The starting design is a nanobody modelled against a DUF732 domain-containing protein from Mycobacterium, with its CDR3 loop tucked among the target's helices. All structures and binding effects described here are computed, not measured.

Target sequence: MVVRDQTFVNQLSNIPGLTATDPATAAATGRAICKSLKNGGTRNESVQASVNGNSGFTPAQAAAGVNAAIGVYCPQYPH

Starting nanobody: EVQLVESGGGLVQPGGSLRLSCTASGMSVSSFVMGWYRQAPGNQRELAATITSNGSTRYADSVKGRFTISRDKNTVYLQMNSLKPEDTAVYYCHLWRIDRNFALTEYWGQGTQVTVSS

In silico complex, binder last:
């Protein structure tokens, strides 16, 4: 559990514009993305939740973060 | 801090209509993705409709053409037309946002019952 969270945070640190300064919070967000998918949501809705008007944060940067979360916590979903 | 007030549920005959409302108080939610989920007894909660902060919408296949989601300031609406017995469920308002620190902010309503029955 902790090892997966560290893996995820390390992946996020390689994404320009993303500043995951609290690993526990970032991990909880990654798990929430997976729960959204299980409940019938899509990857794009998670991407749009990330693009919420933050200056300099692009859809591509948001998608990279969402894809990392899926890859670590629920890799059965497209990413 | 943030409170969601849901209204508009109830009992309706097949073919009828209902309009759900969910109003957030305590902060502006203009940057949130908003949506409606539903859960029938014994089933998993499922997405019915979602609307992004810039107004893009998406619907579950089971409700396309019958349900319309919209938003105005701190309120999200679900217009439900041509209701069927299989639409019977508790409907939950959902608001969420992820910031550039990859930190989730998420709120759920307490749920409102919709029952479609003759």
């Amino acid at each position: 559990m902790v090892v997966r969270d560290q893996t995820f945070v390390n992946q996020l640190s390689n994404i320009p514009g993303l500043t995951a300064t609290d690993p526990a919070t970032a991990a909880a967000t990654g798990r929430a993305i997976c729960k959204s998918l299980k409940n019938g949501g899509t990857r794009n809705e998670s991407v749009q939740a990330s693009v919420n008007g933050n200056s300099g944060f692009t859809p591509a940067q948001a998608a990279a973060g969402v894809n990392a979360a899926i890859g670590v916590y629920c890799p059965q979903y497209p990413h | 801090e943030v409170q969601l007030v849901e209204s508009g549920g109830g009992l309706v005959q097949p073919g009828g209509s209902l309009r759900l409302s969910c109003t957030a108080s305590g902060m502006s939610v203009s940057s949130f993705v908003m949506g409606w989920y539903r859960q029938a007894p014994g089933n998993q909660r499922e997405l019915a409709a979602t609307i992004t902060s810039n107004g893009s919408t998406r619907y579950a296949d089971s409700v396309k053409g019958r349900f319309t989601i919209s938003r105005d300031k701190n309120t999200v609406y679900l217009q439900m037309n041509s209701l069927k017995p299989e639409d019977t469920a508790v409907y939950y308002c959902h608001l969420w946002r992820i910031d550039r620190n990859f930190a989730l902010t998420e709120y759920w309503g307490q749920g409102t019952q919709v029952t479609v029955s003759s």

Residues belong to the nanobody unless marked as the target's. In CDR3, F102 fills a largely hydrophobic pocket lined by target F8, L12, L18, A26, T29, I33 and G65. I98 rests against target T29, I33 and S50, while backbone hydrogen bonds tie the loop to target T19, T29 and A49. CDR1, CDR2 and the framework meet a more polar stretch, from target N39 to A49, where R58 forms a salt bridge with target E45. Each step modifies the best design so far, called the template, and is judged against it.

## Step 1: I98Y+F102V+L104N

The I98Y+F102V+L104N variant shows much poorer predicted binding. It cannot be placed reliably on the target, so its contacts are unknown. Valine may underfill the F102 pocket, and tyrosine may crowd the I98 site, but neither effect can be separated from making L104 polar. The starting design remains the template.

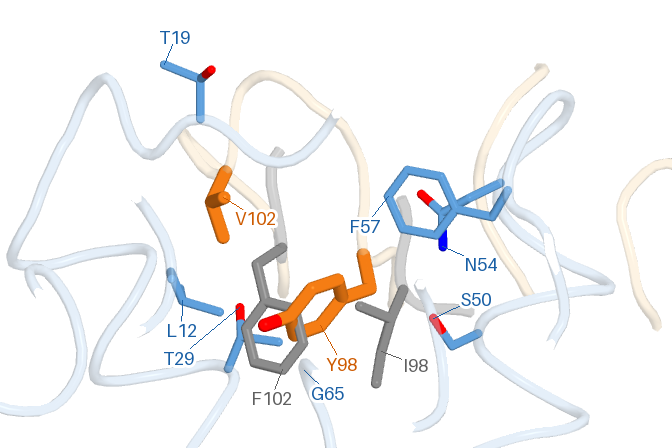
F102V and I98Y near target L12, T29, S50 and G65, with old side chains gray, new ones orange and target residues blue. Each close-up shows one of several predicted models, with close polar atoms joined by dashes; a bond that most other predictions lack is treated as absent in the text.

## Step 2: W96K+A103R

For W96K+A103R, predicted binding to the target is higher. W96 lies against target S46 and A49, whereas K96 only grazes target S36 and A49. R103 makes fuller contact with target T25 than alanine does. The nanobody also shifts, gaining a hydrogen bond from S31 to target Q48 and losing the one from L47 to target N39. Lysine may suit the polar surroundings of target E45, though either substitution could be responsible. Both enter the template.

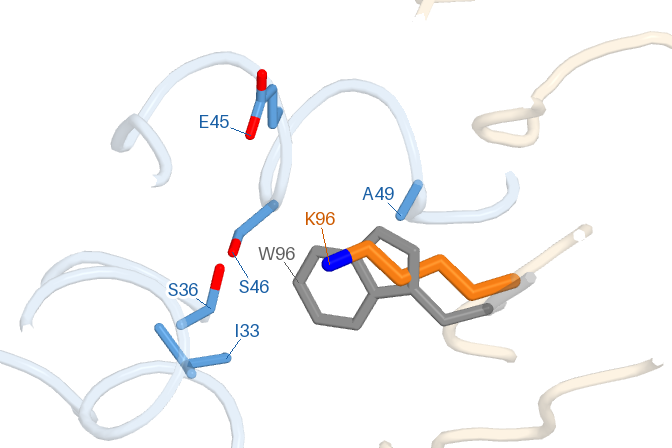
W96K beside target S36, E45, S46 and A49.

## Step 3: T52V+R100Y

Engagement of the target by the T52V+R100Y variant is predicted to wane. Valine, similar in shape to threonine, still touches target E45 and Q48, and Y100 keeps the backbone hydrogen bond to target T19. These contacts do not explain the decline, and the template stays as it is.

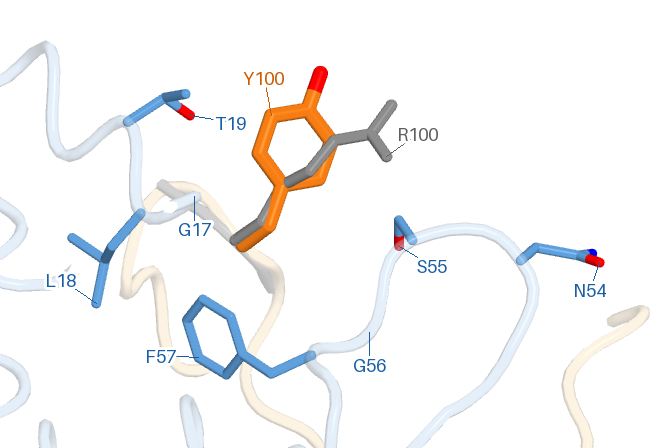
R100Y near target T19, N54, S55 and F57.

## Step 4: T50K+L104F

The T50K+L104F variant shows far poorer modelled binding. K50 replaces a hydrogen bond to target E45 with a salt bridge, and F104 reaches target A32 while holding on to target T29. Both look attractive, so the contacts leave the loss unexplained, although the extra bulk may be hard to accommodate. Neither is kept.

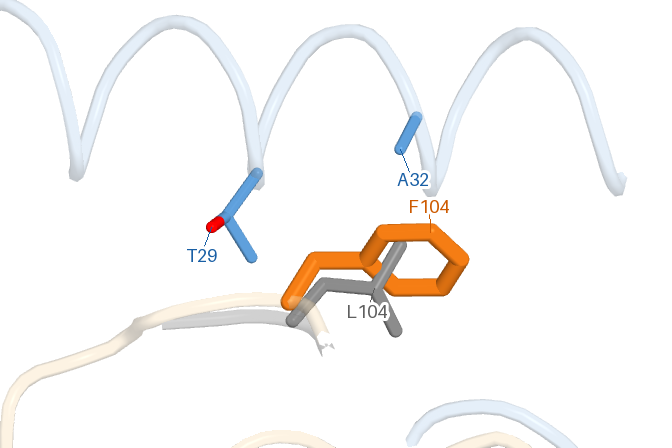
L104F beside target T29 and A32.

## Step 5: T52S+N54F+F102L

For T52S+N54F+F102L, computed binding is much lower, and no dependable placement emerges. In the template, T52 and N54 both touch target Q48, and F102 occupies the pocket. Leucine is hydrophobic but lacks the broad ring of phenylalanine, making poor pocket filling a plausible cause. The CDR2 substitutions may contribute too, and all three are dropped.

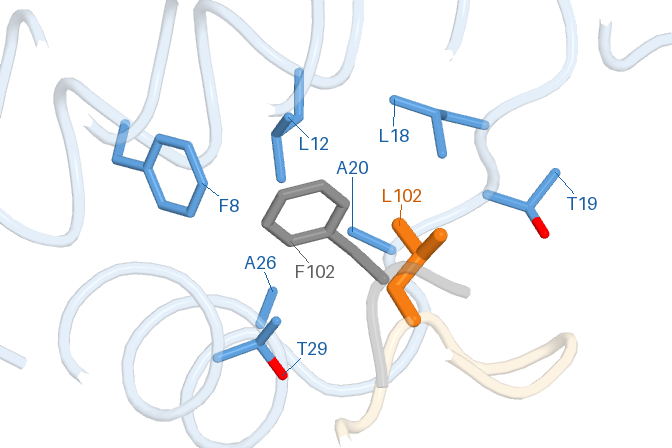
F102L, laid onto the template's pose, among target F8, L12, L18, A26 and T29.

## Step 6: S53T+R100T

Modelled engagement weakens with S53T+R100T. The hydrogen bond from S53 to target Q48 gives way to a glancing contact. T100, meanwhile, adds backbone hydrogen bonding to target T19 and meets target F57. The loss in CDR2 may outweigh these gains, or arginine itself may be missed. The template is unchanged.

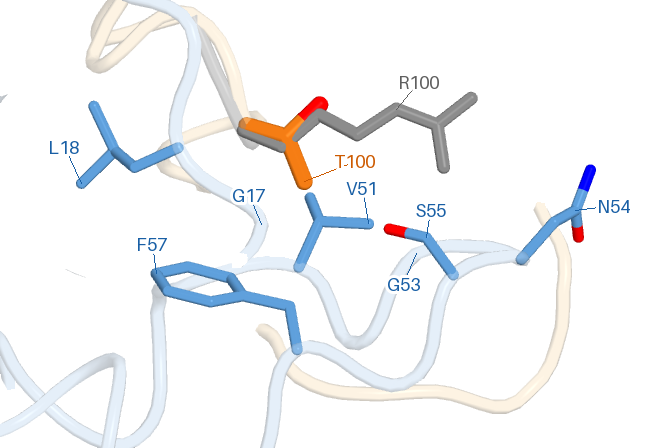
R100T near target L18, N54, S55 and F57.

## Step 7: S53P

The S53P variant shows poorer predicted binding and is set aside. Proline has no hydroxyl to bond with target Q48 and makes no lasting target contact. Nearby, S31 trades target Q48 and V51 for target N52. The missing hydrogen bond is a reasonable explanation, consistent with step 6, though proline also restricts the backbone.

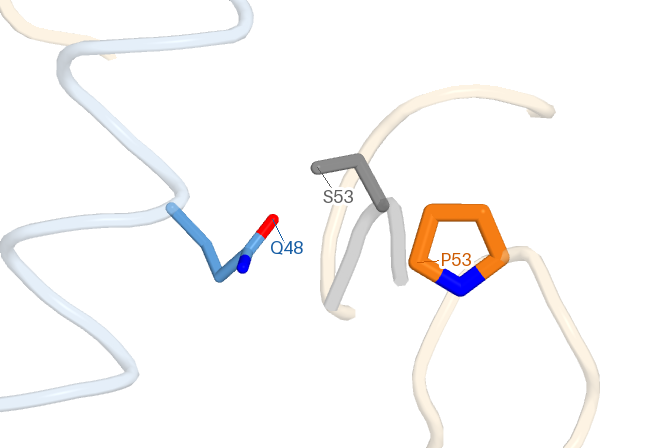
S53P beside target Q48.

## Step 8: M34L

For M34L, predicted binding is higher. Neither side chain has a sustained contact with the target, and this position usually points into the nanobody core. Yet the pose changes: Y37 meets target G41 and hydrogen bonds to target E45, and Q44 bonds to the backbone of target K38, while some CDR1 contacts disappear. The benefit is probably indirect, with altered core packing bringing the framework into play. M34L joins the template.

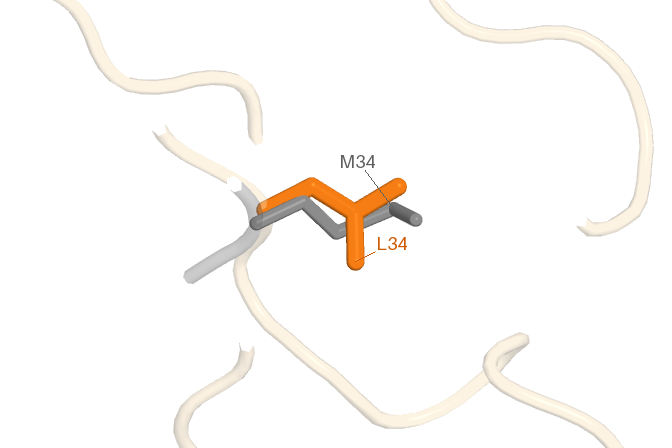
M34L, with no target residue close enough to be drawn.

## Step 9: I98T+F102Y

Computed engagement by the I98T+F102Y variant falls sharply. T98 keeps the backbone bond to target A49 but loses much of isoleucine's packing, including against target T29 and I33. Y102 retains the pocket contacts and adds a hydrogen bond to the backbone of target G65. Lost hydrophobic contact at 98, the cost of burying a hydroxyl at 102, or both could be responsible. The pair is discarded.

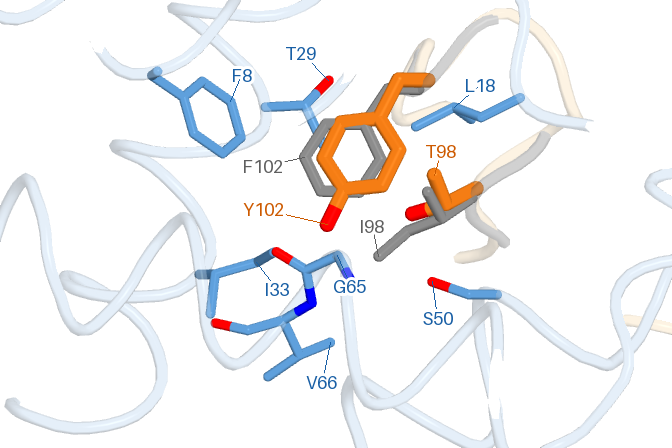
F102Y and I98T among target F8, L18, T29, I33, S50 and G65.

## Step 10: S30Q+F102M

The S30Q+F102M variant shows poorer binding in the model. Position 30 gives up only a faint contact with target N52. M102 still reaches target L12, L18 and A26, but no longer target F8, I33 or G65, and the pose shifts. Incomplete pocket filling seems the likelier cause, although it is not tested alone. The template stands.

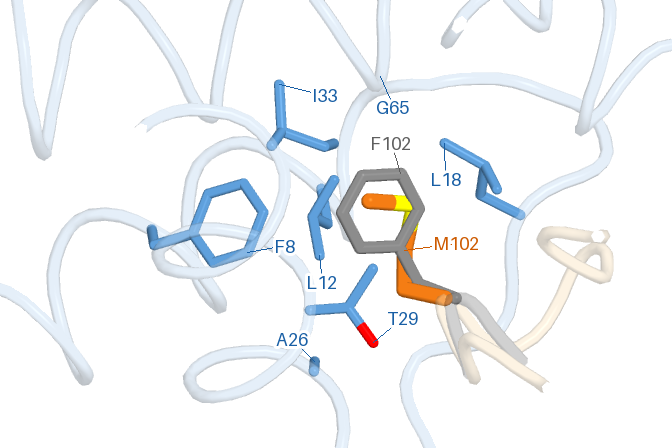
F102M among target F8, L12, L18, A26, I33 and G65.

## Step 11: S53G+R97K

For S53G+R97K, predicted binding holds about steady. Glycine loses serine's side-chain hydrogen bond to target N52 but preserves the backbone one, suggesting that the hydroxyl is dispensable in this pose. K97 keeps arginine's positive charge and its light contact with target A49. With no clear gain, neither is carried forward.

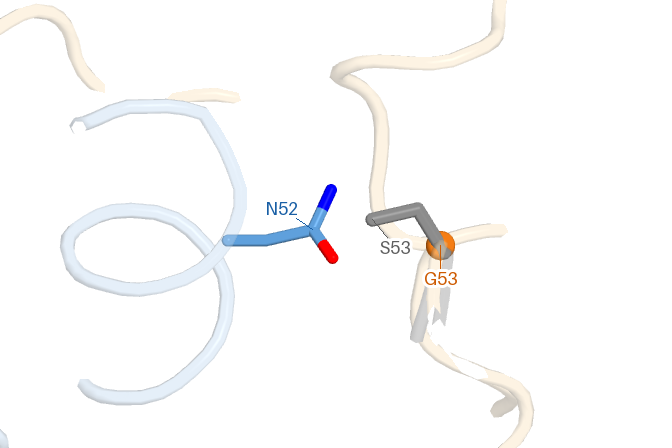
S53G beside target N52.

## Step 12: N54F+R100N

Engagement by the N54F+R100N variant is predicted to drop steeply. F54 settles against target Q48. N100 gains contact with target F57 but gives up arginine's contacts with target N54 and S55. The nanobody moves, and Y37 and Q44 lose the framework contacts gained in step 8, which may account for the decline. Both substitutions are left behind.

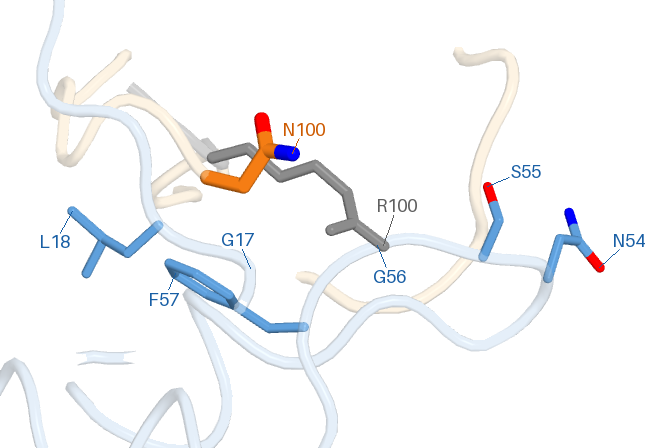
R100N near target N54, S55, G56 and F57.

## Step 13: S31K+I98L+L104I

The S31K+I98L+L104I variant shows much poorer computed binding, and its position on the target is uncertain. Exchanging leucine and isoleucine preserves hydrophobicity but moves a branch point, which could spoil the fit around target T29 and I33. A long, charged lysine near target N52 could also interfere. None is retained.

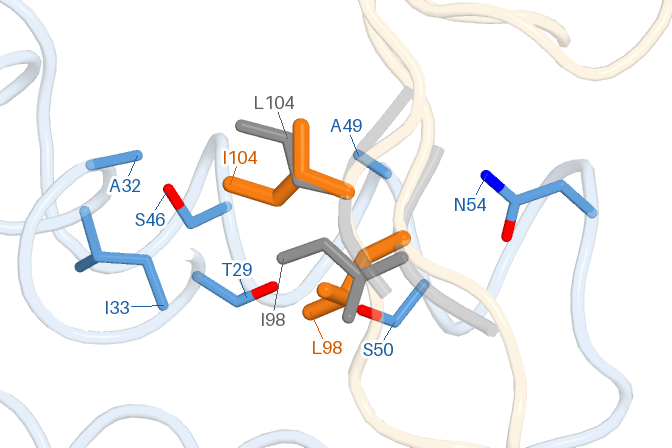
I98L and L104I near target T29, A32, I33, A49 and S50.

## Step 14: T105S

For T105S, modelled binding is lower. Neither residue touches the target consistently, but Y37 and H94 lose their hydrogen bonds to target E45, and R58 leaves target N44. Threonine's branched side chain may help hold the base of CDR3 in shape, supporting the interface indirectly. T105 stays.

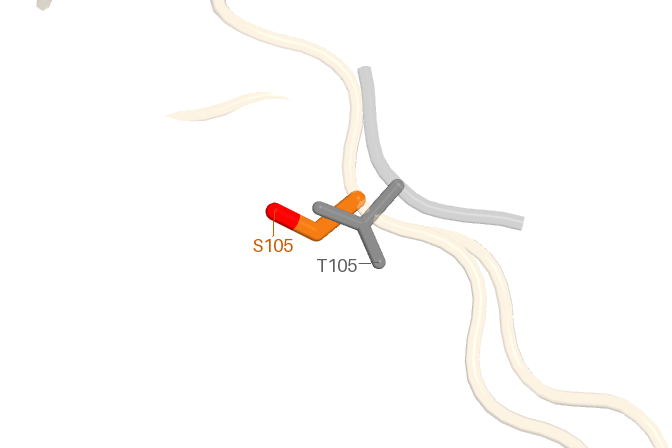
T105S, with no target residue near enough to appear.

## Step 15: R103S

Predicted engagement by the R103S variant persists essentially unchanged. Arginine leans on target T25, while serine only brushes target T25 and T29. That contact therefore seems to matter little, hinting that W96K supplies the gain in step 2. The template keeps R103.

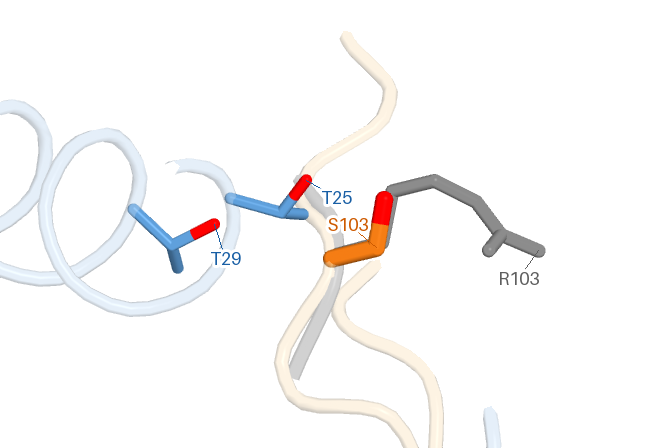
R103S beside target T25 and T29.

## Step 16: R97Y

The R97Y variant shows far poorer predicted binding and is dropped. Arginine only skims target A49 and G53, and tyrosine only target A49, so direct contacts explain little. However, the pose shifts, and Y37 loses target G41 and E45. Since lysine is tolerated in step 11, a flexible, positive side chain here may support the loop in a way that an aromatic ring cannot.

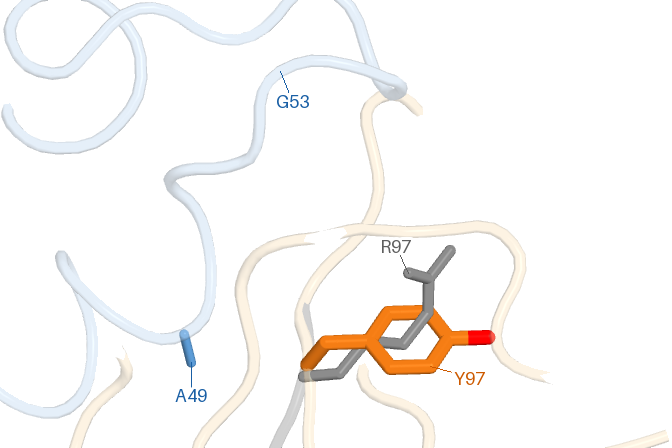
R97Y near target A49 and G53.

## Step 17: T52V+R58Q+R100L

For T52V+R58Q+R100L, computed binding is higher. V52 stays against target Q48, and Q58 turns a packing contact with target N44 into a hydrogen bond. L100 loses the bond to target S55 but adds backbone bonding to target T19 and lies against both target N54 and F57, whose ring suits a nonpolar neighbor. No single substitution can take the credit, especially as T52V and contact with target F57 also occur in variants that fare worse. All three enter the template.

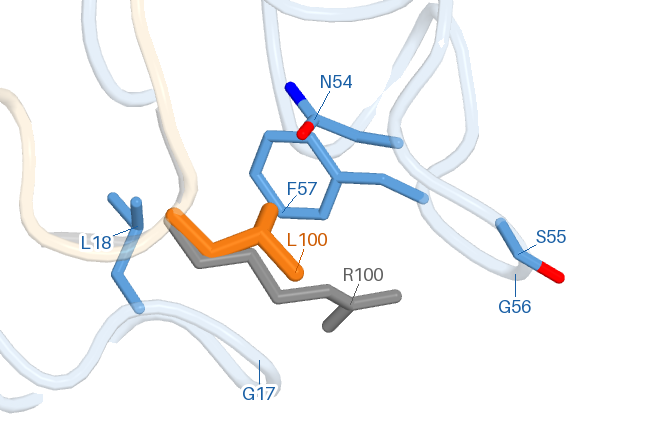
R100L near target L18, N54, S55 and F57.

## The resulting design

The best design overall is W96K+A103R+M34L+T52V+R58Q+R100L. It is predicted to bind far better than the starting nanobody, and its interface is modelled with confidence.

Final sequence: EVQLVESGGGLVQPGGSLRLSCTASGMSVSSFVLGWYRQAPGNQRELAATIVSNGSTQYADSVKGRFTISRDKNTVYLQMNSLKPEDTAVYYCHLKRIDLNFRLTEYWGQGTQVTVSS

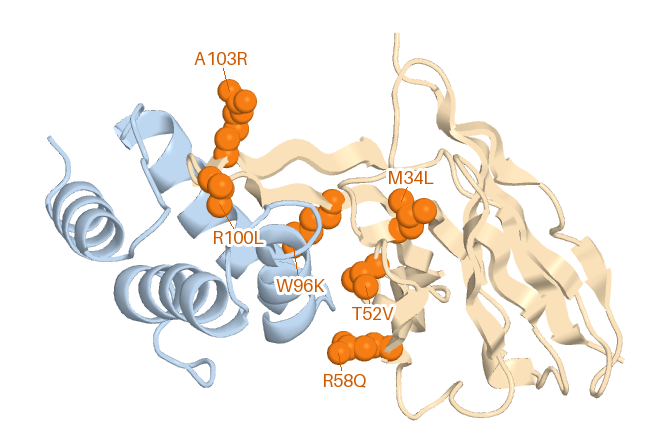
The whole final complex, with the target pale blue, the nanobody pale orange and side chains that differ from the start as orange spheres.

The predictions favor a closely fitted hydrophobic CDR3: phenylalanine at 102 in the pocket, isoleucine at 98 against target I33, and leucine at 104 over target T29, with backbone hydrogen bonds to target T19, T29 and A49. Every variant that alters these positions fares worse, although each carries several substitutions.

Around this core, they favor polar partners for target E45. In the final model, K96 forms a salt bridge with it, and Y37 and H94 supply hydrogen bonds. Leucine at 34 appears to help indirectly, and V52, Q58 and L100 are favored as a set. Position 103 tolerates serine, and glycine at 53 is tolerated together with lysine at 97.

The predictions argue against reshaping the hydrophobic anchors or making them polar, and against proline at 53, tyrosine at 97 and serine at 105. Lysine at 50 and phenylalanine at 54 also deserve caution, though neither is tested alone.